# Nanobody mutations at the surface of the RelE toxin

The nanobody covered one face of the addiction module toxin RelE from the Bacteroidota/Chlorobiota group: the N-terminal strand, a helix with both charged and hydrophobic side chains, and nearby residues. All structures and binding effects were computed rather than measured, and they may be mistaken.

Target sequence: MAKRVIWSHQAHINRKEILQYWNERNKSNQYSRKLNELIKNAVIQISIFPKIGIPTDFEDVRCKTLKDYRIFYKEESDTISILSIWDCRKNPDEIKKIL

Starting nanobody: QVQLQESGGGLVQAGGSLRLSCAASGTTSNINFMGWYRQAPGKERELVAGIFRNGSTLYADSVKGRFTISRDNAKNTVYLQMNSLKPEDTAVYYCAVIRVRLFGNSMIFYYWGQGTQVTVSS

A model of the two together, with the target as the first chain:
Amino acid sequence: MAKRVIWSHQAHINRKEILQYWNERNKSNQYSRKLNELIKNAVIQISIFPKIGIPTDFEDVRCKTLKDYRIFYKEESDTISILSIWDCRKNPDEIKKIL
Amino acid sequence: QVQLQESGGGLVQAGGSLRLSCAASGTTSNINFMGWYRQAPGKERELVAGIFRNGSTLYADSVKGRFTISRDNAKNTVYLQMNSLKPEDTAVYYCAVIRVRLFGNSMIFYYWGQGTQVTVSS
Repeated sequence: MAKRVIWSHQAHINRKEILQYWNERNKSNQYSRKLNELIKNAVIQISIFPKIGIPTDFEDVRCKTLKDYRIFYKEESDTISILSIWDCRKNPDEIKKIL
Repeated sequence: QVQLQESGGGLVQAGGSLRLSCAASGTTSNINFMGWYRQAPGKERELVAGIFRNGSTLYADSVKGRFTISRDNAKNTVYLQMNSLKPEDTAVYYCAVIRVRLFGNSMIFYYWGQGTQVTVSS
């Protein structure tokens, strides 16, 4: 029914760095807690609707937008792998290096 | 460790209304998503409606405008108001609860009710 979701090491790093950025910028965890909740909801949506994201140039990799971020994920037979969370304000050429 | 109790199903004439409710008990902190799926005979279980902890909702296209989902966070209870019912809405309706834990690998935990029959006669 719903697929198992696995986070890559890169995606865990991305999430932690994003949340730390907002904690440091705001000197508060209020926004980062809200953002983390939105990340959880996006992962739930992906698990329910694996085709919700837009196809990418990489085989079987889709992208779901969340605020200024893009969540890249890959659907396999019984799992969904969260590959990375990318800040849309960064140089797009650099995303090719981490995919 | 989430137990789900569904109520509100039954037989109704086309055009009528029913209200489903589902109360969650046990380990109910951090329930990220509550909702309903349905399964008609010979068909796969499909999402009908769901609601996230922050109030965001999801609806199947076939029920938009007719069904309304709502949530009482204090009671850990989700409600589905079903209006303008059609014979094609006939199915077993299952309450679903989803929790997300981000410790270690991301873990998504699915909990299901026993189901309640909804039958819409013409």

Numbering runs sequentially along each chain, without an antibody scheme. All mutations were in the nanobody. Each mutant was made from and compared with the parent sequence, meaning the best design at that point.

Mutant 1. F33S/F52W changed CDR1 F33, which lay against target I44 and I48, and CDR2 F52, which lay against target N41, I44 and Q45. Predicted target engagement fell sharply. The mutant could not be placed reliably. Lost hydrophobic contact at 33 or extra bulk at 52 could have been responsible.

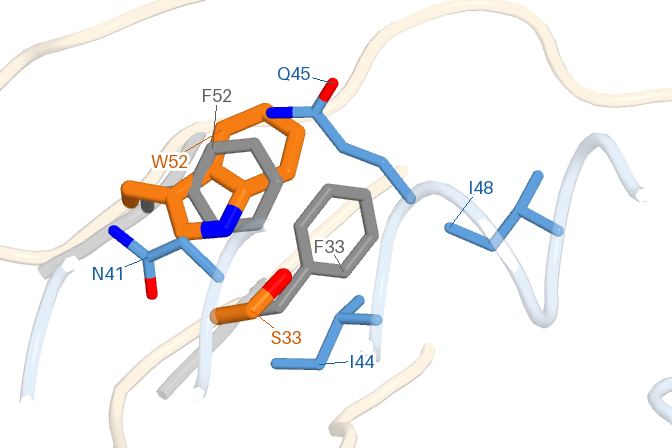
F33S/F52W overlaid on the parent pose near target N41, I44, Q45 and I48, with old side chains gray, new ones orange and target residues blue. Here and below, any dashes link polar atoms that lie close in one sampled model; the text follows the consensus of the predictions, so the two can differ.

Mutant 2. N54T/L102F changed CDR2 N54, which grazed target L38 and N41, and CDR3 L102, which touched target W7, R15 and K40. With this pair, predicted binding improved, and the mutant became the parent. T54 hydrogen-bonded to target N41, while F102 kept the leucine's contacts and added target N36. The new bond, the broader aromatic surface or both may have helped.

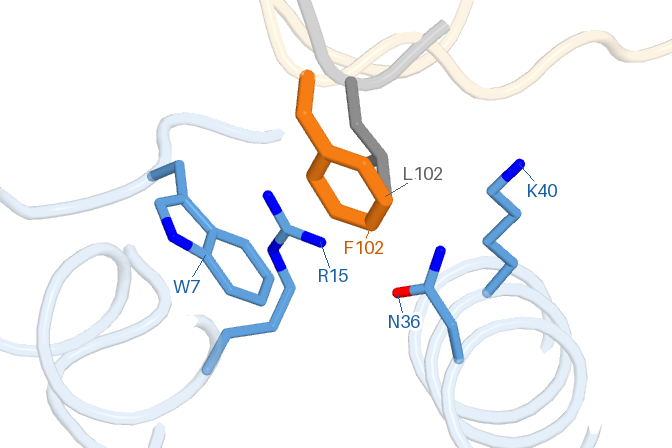
L102F with target W7, R15, N36 and K40.

Mutant 3. F52H replaced the CDR2 ring resting on target N41, I44 and Q45. It likely disfavored complex formation strongly, and no dependable pose emerged. The smaller, more polar histidine was probably a poor cover for target I44.

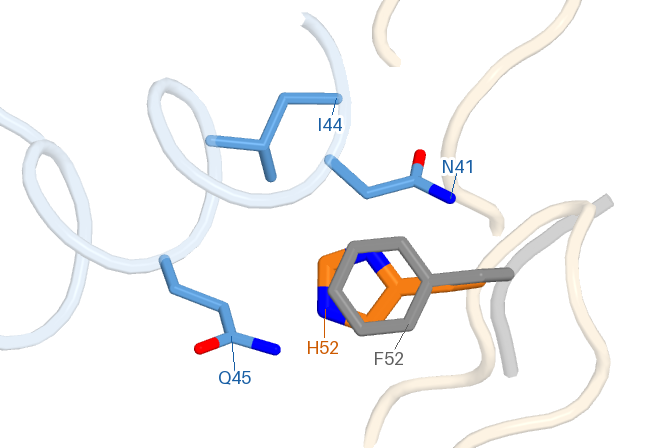
F52H with target N41, I44 and Q45.

Mutant 4. V100L enlarged a CDR3 residue that sat on target K40 and I44. According to the model, it diminished binding. L100 also reached target V43, and binder N32 settled against I44, but binder I108 lost V43 and binder Y110 lost its hydrogen bond to target S47. The longer side chain seemed to displace its neighbors.

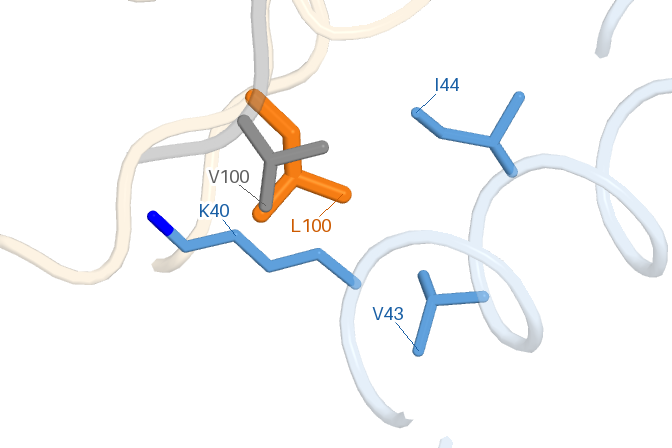
V100L with target K40, V43 and I44.

Mutant 5. N32W altered a CDR1 residue that only brushed target E37, K40 and I44. Set against the parent, its computed binding was far inferior. Its position on the target was uncertain, possibly because an indole was too bulky for this charged edge.

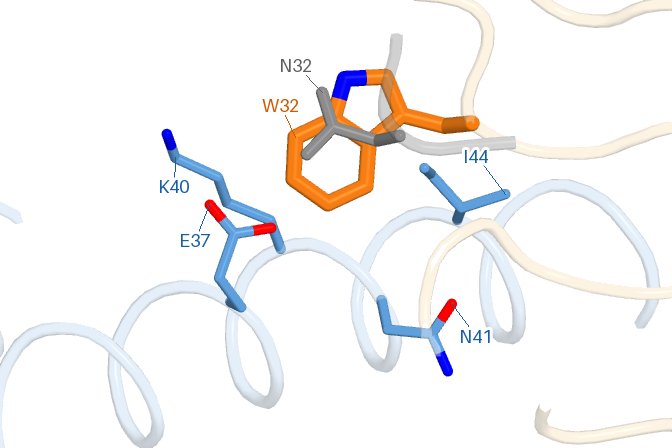
N32W with target E37, K40, N41 and I44.

Mutant 6. M107L changed a CDR3 residue that leaned on target W7. Predicted binding was stronger, and the mutation was carried forward. L107 touched target V5, I6 and W7 and formed a backbone-to-backbone hydrogen bond with V5. The shorter, branched side chain may have let the loop lie closer along the strand.

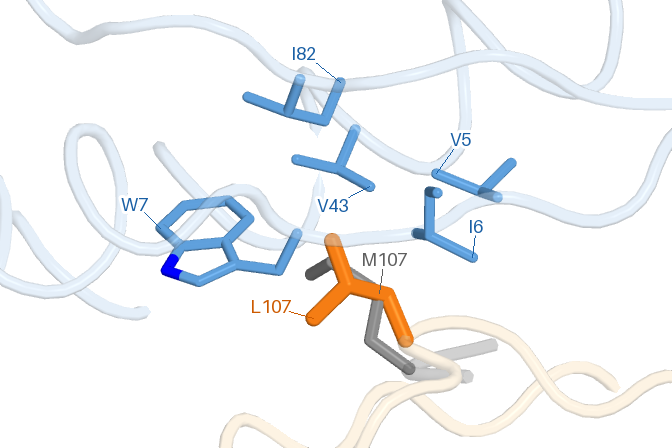
M107L with target V5, I6, W7, V43 and I82.

Mutant 7. I108Y replaced the CDR3 isoleucine nestled against target V5, V43 and I44. Modelled engagement was reduced. Y108 kept those partners, binder S106 gained contacts with target W7 and H12, and binder Y110 hydrogen-bonded to the target K3 backbone. However, binder L107 lost its backbone bond and its packing on target V5 and W7, suggesting that the ring pushed it off the strand.

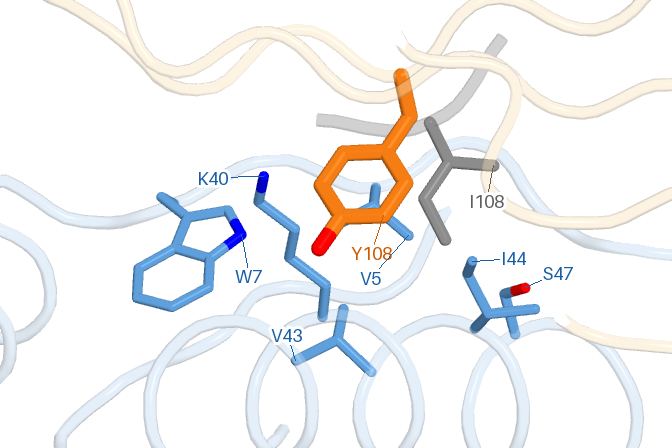
I108Y with target V5, W7, K40, V43, I44 and S47.

Mutant 8. F52Y added a hydroxyl to the ring covering target N41, I44 and Q45. With it, predicted binding weakened greatly. The nanobody shifted pose, and Y52 had no consistent partner. The original site may have lacked room or a hydrogen-bonding partner for the hydroxyl.

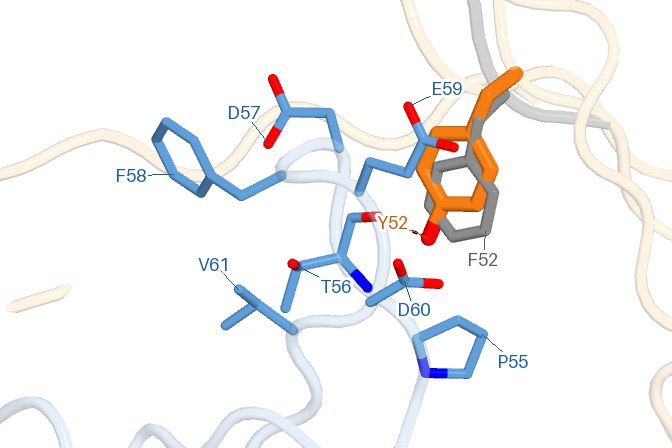
F52Y with the parent overlaid on the mutant's pose, showing target P55 through V61.

Mutant 9. T54H replaced the CDR2 threonine that hydrogen-bonded to target N41. It was predicted to disfavor complex formation heavily. H54 still bonded to N41, so the contacts did not explain the loss.

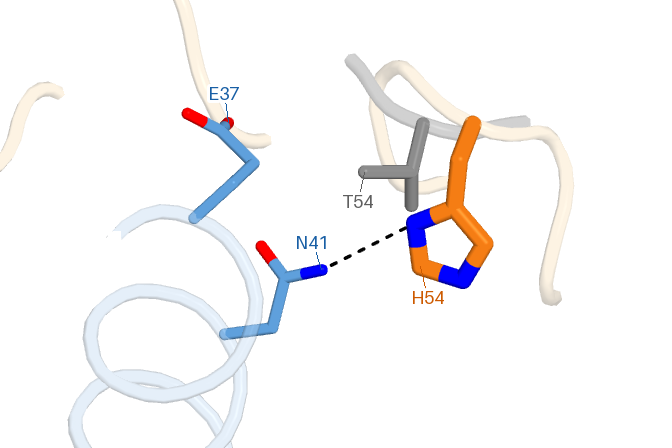
T54H with target E37 and N41.

Mutant 10. N32D/R53P changed N32, loosely touching target E37, K40 and I44, and CDR2 R53, which formed a salt bridge with target E37 while lying near the like-charged K40. By the model's account, binding was essentially unaffected, and the parent stayed. D32 packed against target K40 and formed a salt bridge with it, though close to the negative E37. P53 made no lasting contact, and binder F52 lost target Q45. One salt bridge had apparently been traded for another.

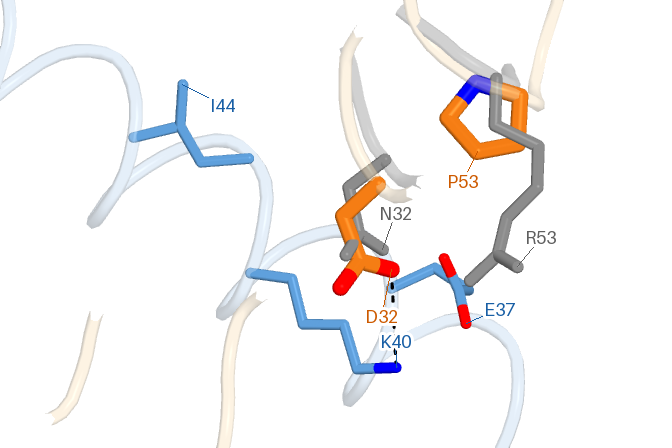
N32D/R53P with target E37, K40 and I44.

Mutant 11. N32A/L107F changed the lightly engaged N32 again, along with L107, which lined target V5, I6 and W7 and bonded to the V5 backbone. Its computed binding was inferior to the parent's. A32 only skimmed target I44, and F107 retained just W7. Lost strand pairing was a plausible cause, although neither mutation was tested alone.

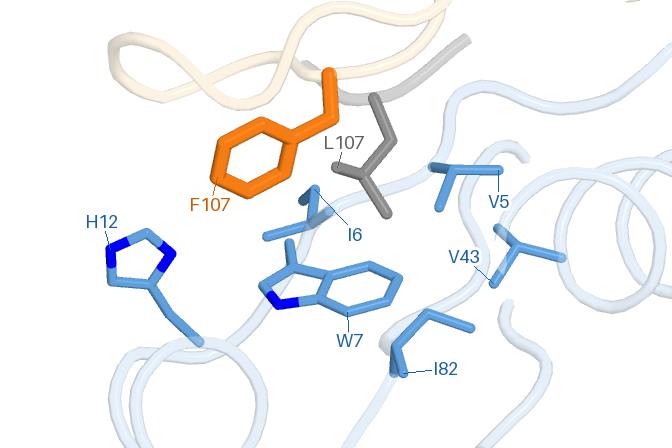
L107F with target V5, I6, W7, H12, V43 and I82.

Mutant 12. N32D alone put a negative charge where the asparagine had brushed target E37, K40 and I44. Predicted binding was stronger, and this became the parent. D32 formed the salt bridge with target K40 despite the nearby E37, and binder T54 gained contact with E37. With binder R53 retained, both target charges had partners, which suggested that R53P had cancelled this benefit in mutant 10.

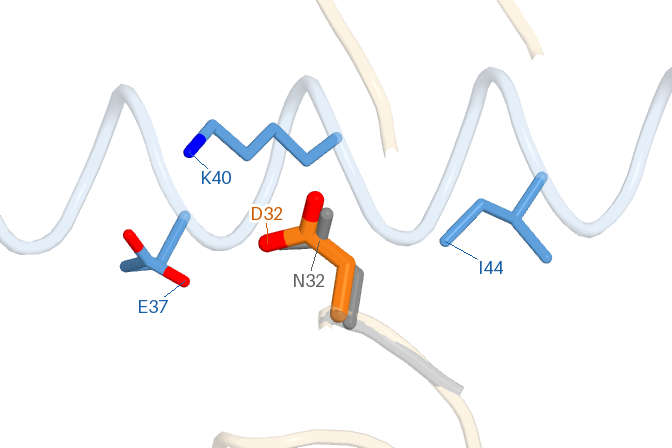
N32D with target E37, K40 and I44.

Mutant 13. I108L moved the branch point of the side chain touching target V5, V43 and I44. Predicted engagement was comparable, and the parent was kept. L108 held all three contacts, as suited an aliphatic residue of equal size.

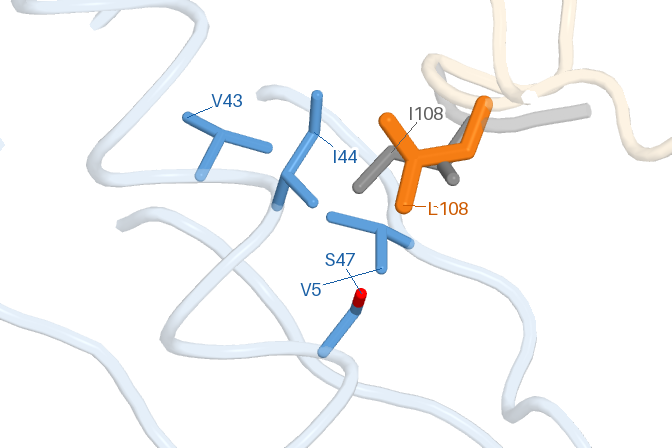
I108L with target V5, V43, I44 and S47.

Mutant 14. N105G removed the side chain of a CDR3 residue that had a backbone hydrogen bond with target R4. Modelled binding held steady, so N105 stayed. G105 only grazed target I6 and W7, and binder F102 lost target N36. Neither lost contact appeared essential.

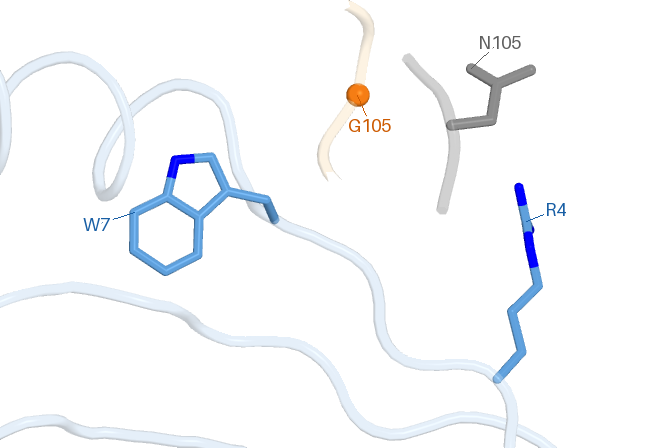
N105G with target R4 and W7.

Mutant 15. F103E put a charge at a CDR3 position with no stable target contact. It likely left complex formation unaffected and was not adopted. E103 also found no partner, consistent with a position outside the interface.

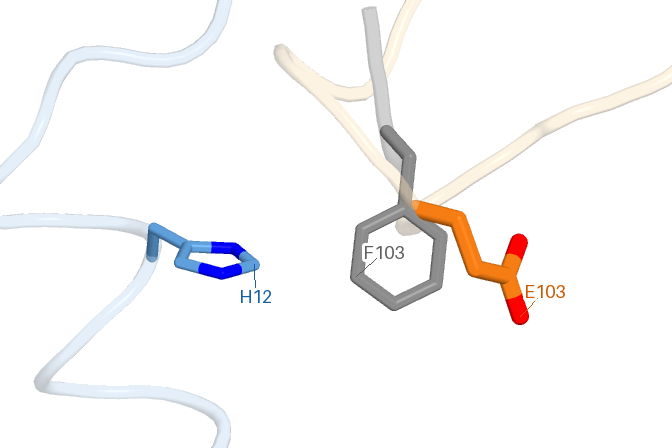
F103E with target H12.

Mutant 16. N105G/I108L combined changes at N105, bonded to target R4, and I108, packed against target V5, V43 and I44. The model indicated no real effect on binding, and the parent remained. G105 lightly touched target R4, V5 and I6, while L108 kept V5 and I44 but not V43. The two tolerated mutations showed no sign of reinforcing each other.

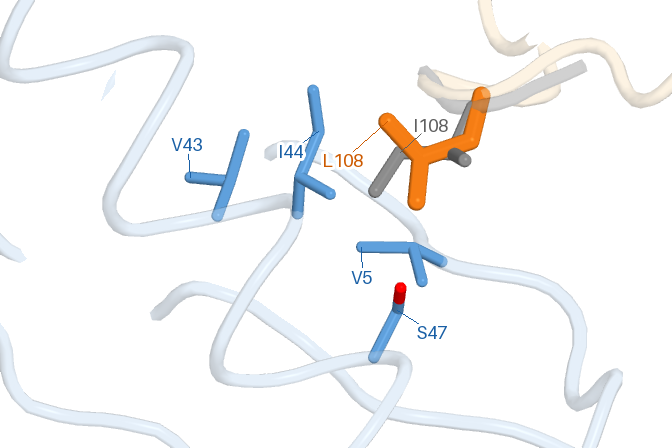
I108L, from the N105G/I108L mutant, with target V5, V43, I44 and S47.

Mutant 17. F52T/L107I changed F52, on target N41, I44 and Q45, and L107, which paired with the target V5 backbone and by now touched V5, I6, W7 and V43. Its predicted binding was far inferior. T52 touched and hydrogen-bonded to target N41 only, binder L58 picked up Q45, and I107 had no persistent contact. Uncovering target I44, losing the strand contacts or both could have caused the drop.

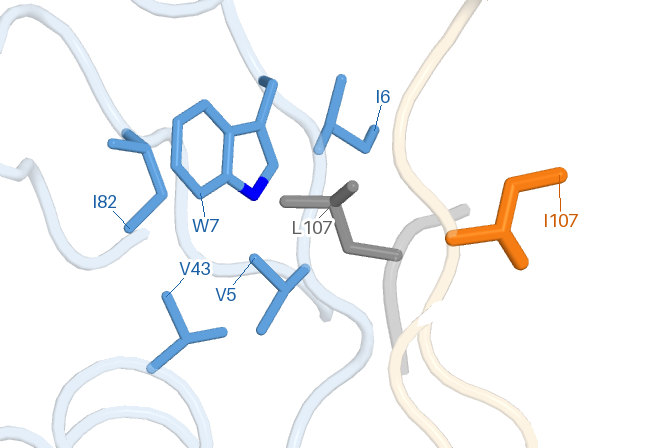
L107I with target V5, I6, W7, V43 and I82.

Mutant 18. V100M lengthened the residue seated on target K40 and I44. Computed binding was weaker. M100 kept K40 but exchanged I44 for target V43, and binder F102 lost its contact with target I39. As with leucine, the longer chain seemed to disturb the surrounding packing.

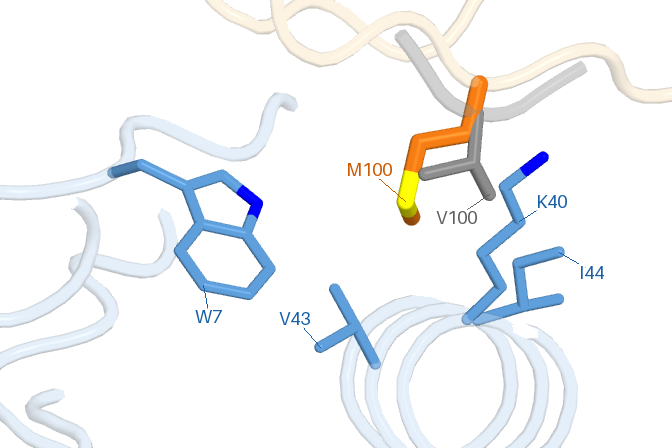
V100M with target W7, K40, V43 and I44.

The best design was mutant 12, carrying N32D/N54T/L102F/M107L. It was predicted to bind far better than the starting nanobody, and its interface was modelled with confidence.

Final nanobody: QVQLQESGGGLVQAGGSLRLSCAASGTTSNIDFMGWYRQAPGKERELVAGIFRTGSTLYADSVKGRFTISRDNAKNTVYLQMNSLKPEDTAVYYCAVIRVRFFGNSLIFYYWGQGTQVTVSS

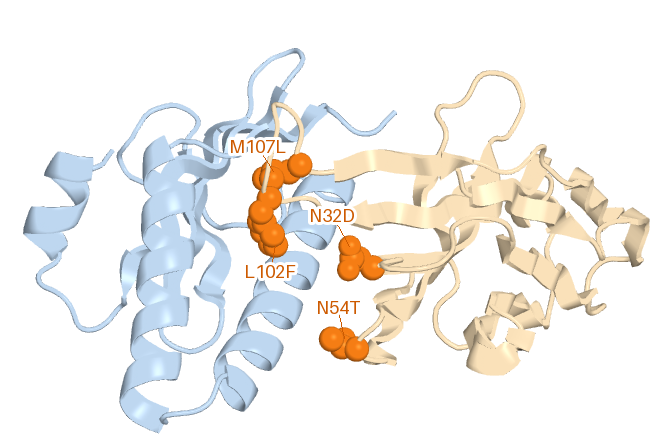
The final complex, with the target pale blue, the nanobody pale orange and side chains that differ from the start as orange spheres.

The predictions favored a close hydrophobic fit around target I44, supplied by binder F33, F52, I98, V100 and I108. They favored phenylalanine at 52, a compact valine at 100 and either isoleucine or leucine at 108. Along the target strand, they favored leucine at 107 with its backbone bond to V5. At the charged edge, they favored binder D32 opposite target K40 and binder R53 opposite target E37. Binder T54 by target N41 and F102 by target W7 and R15 were favored as a pair, while positions 103 and 105 tolerated the changes tried.

The predictions argued against tryptophan at 32, histidine at 54, longer chains at 100 and tyrosine at 108. Every mutant that replaced F52 fared much worse in the models, and every one that broke the pairing of residue 107 with the target strand also lost ground.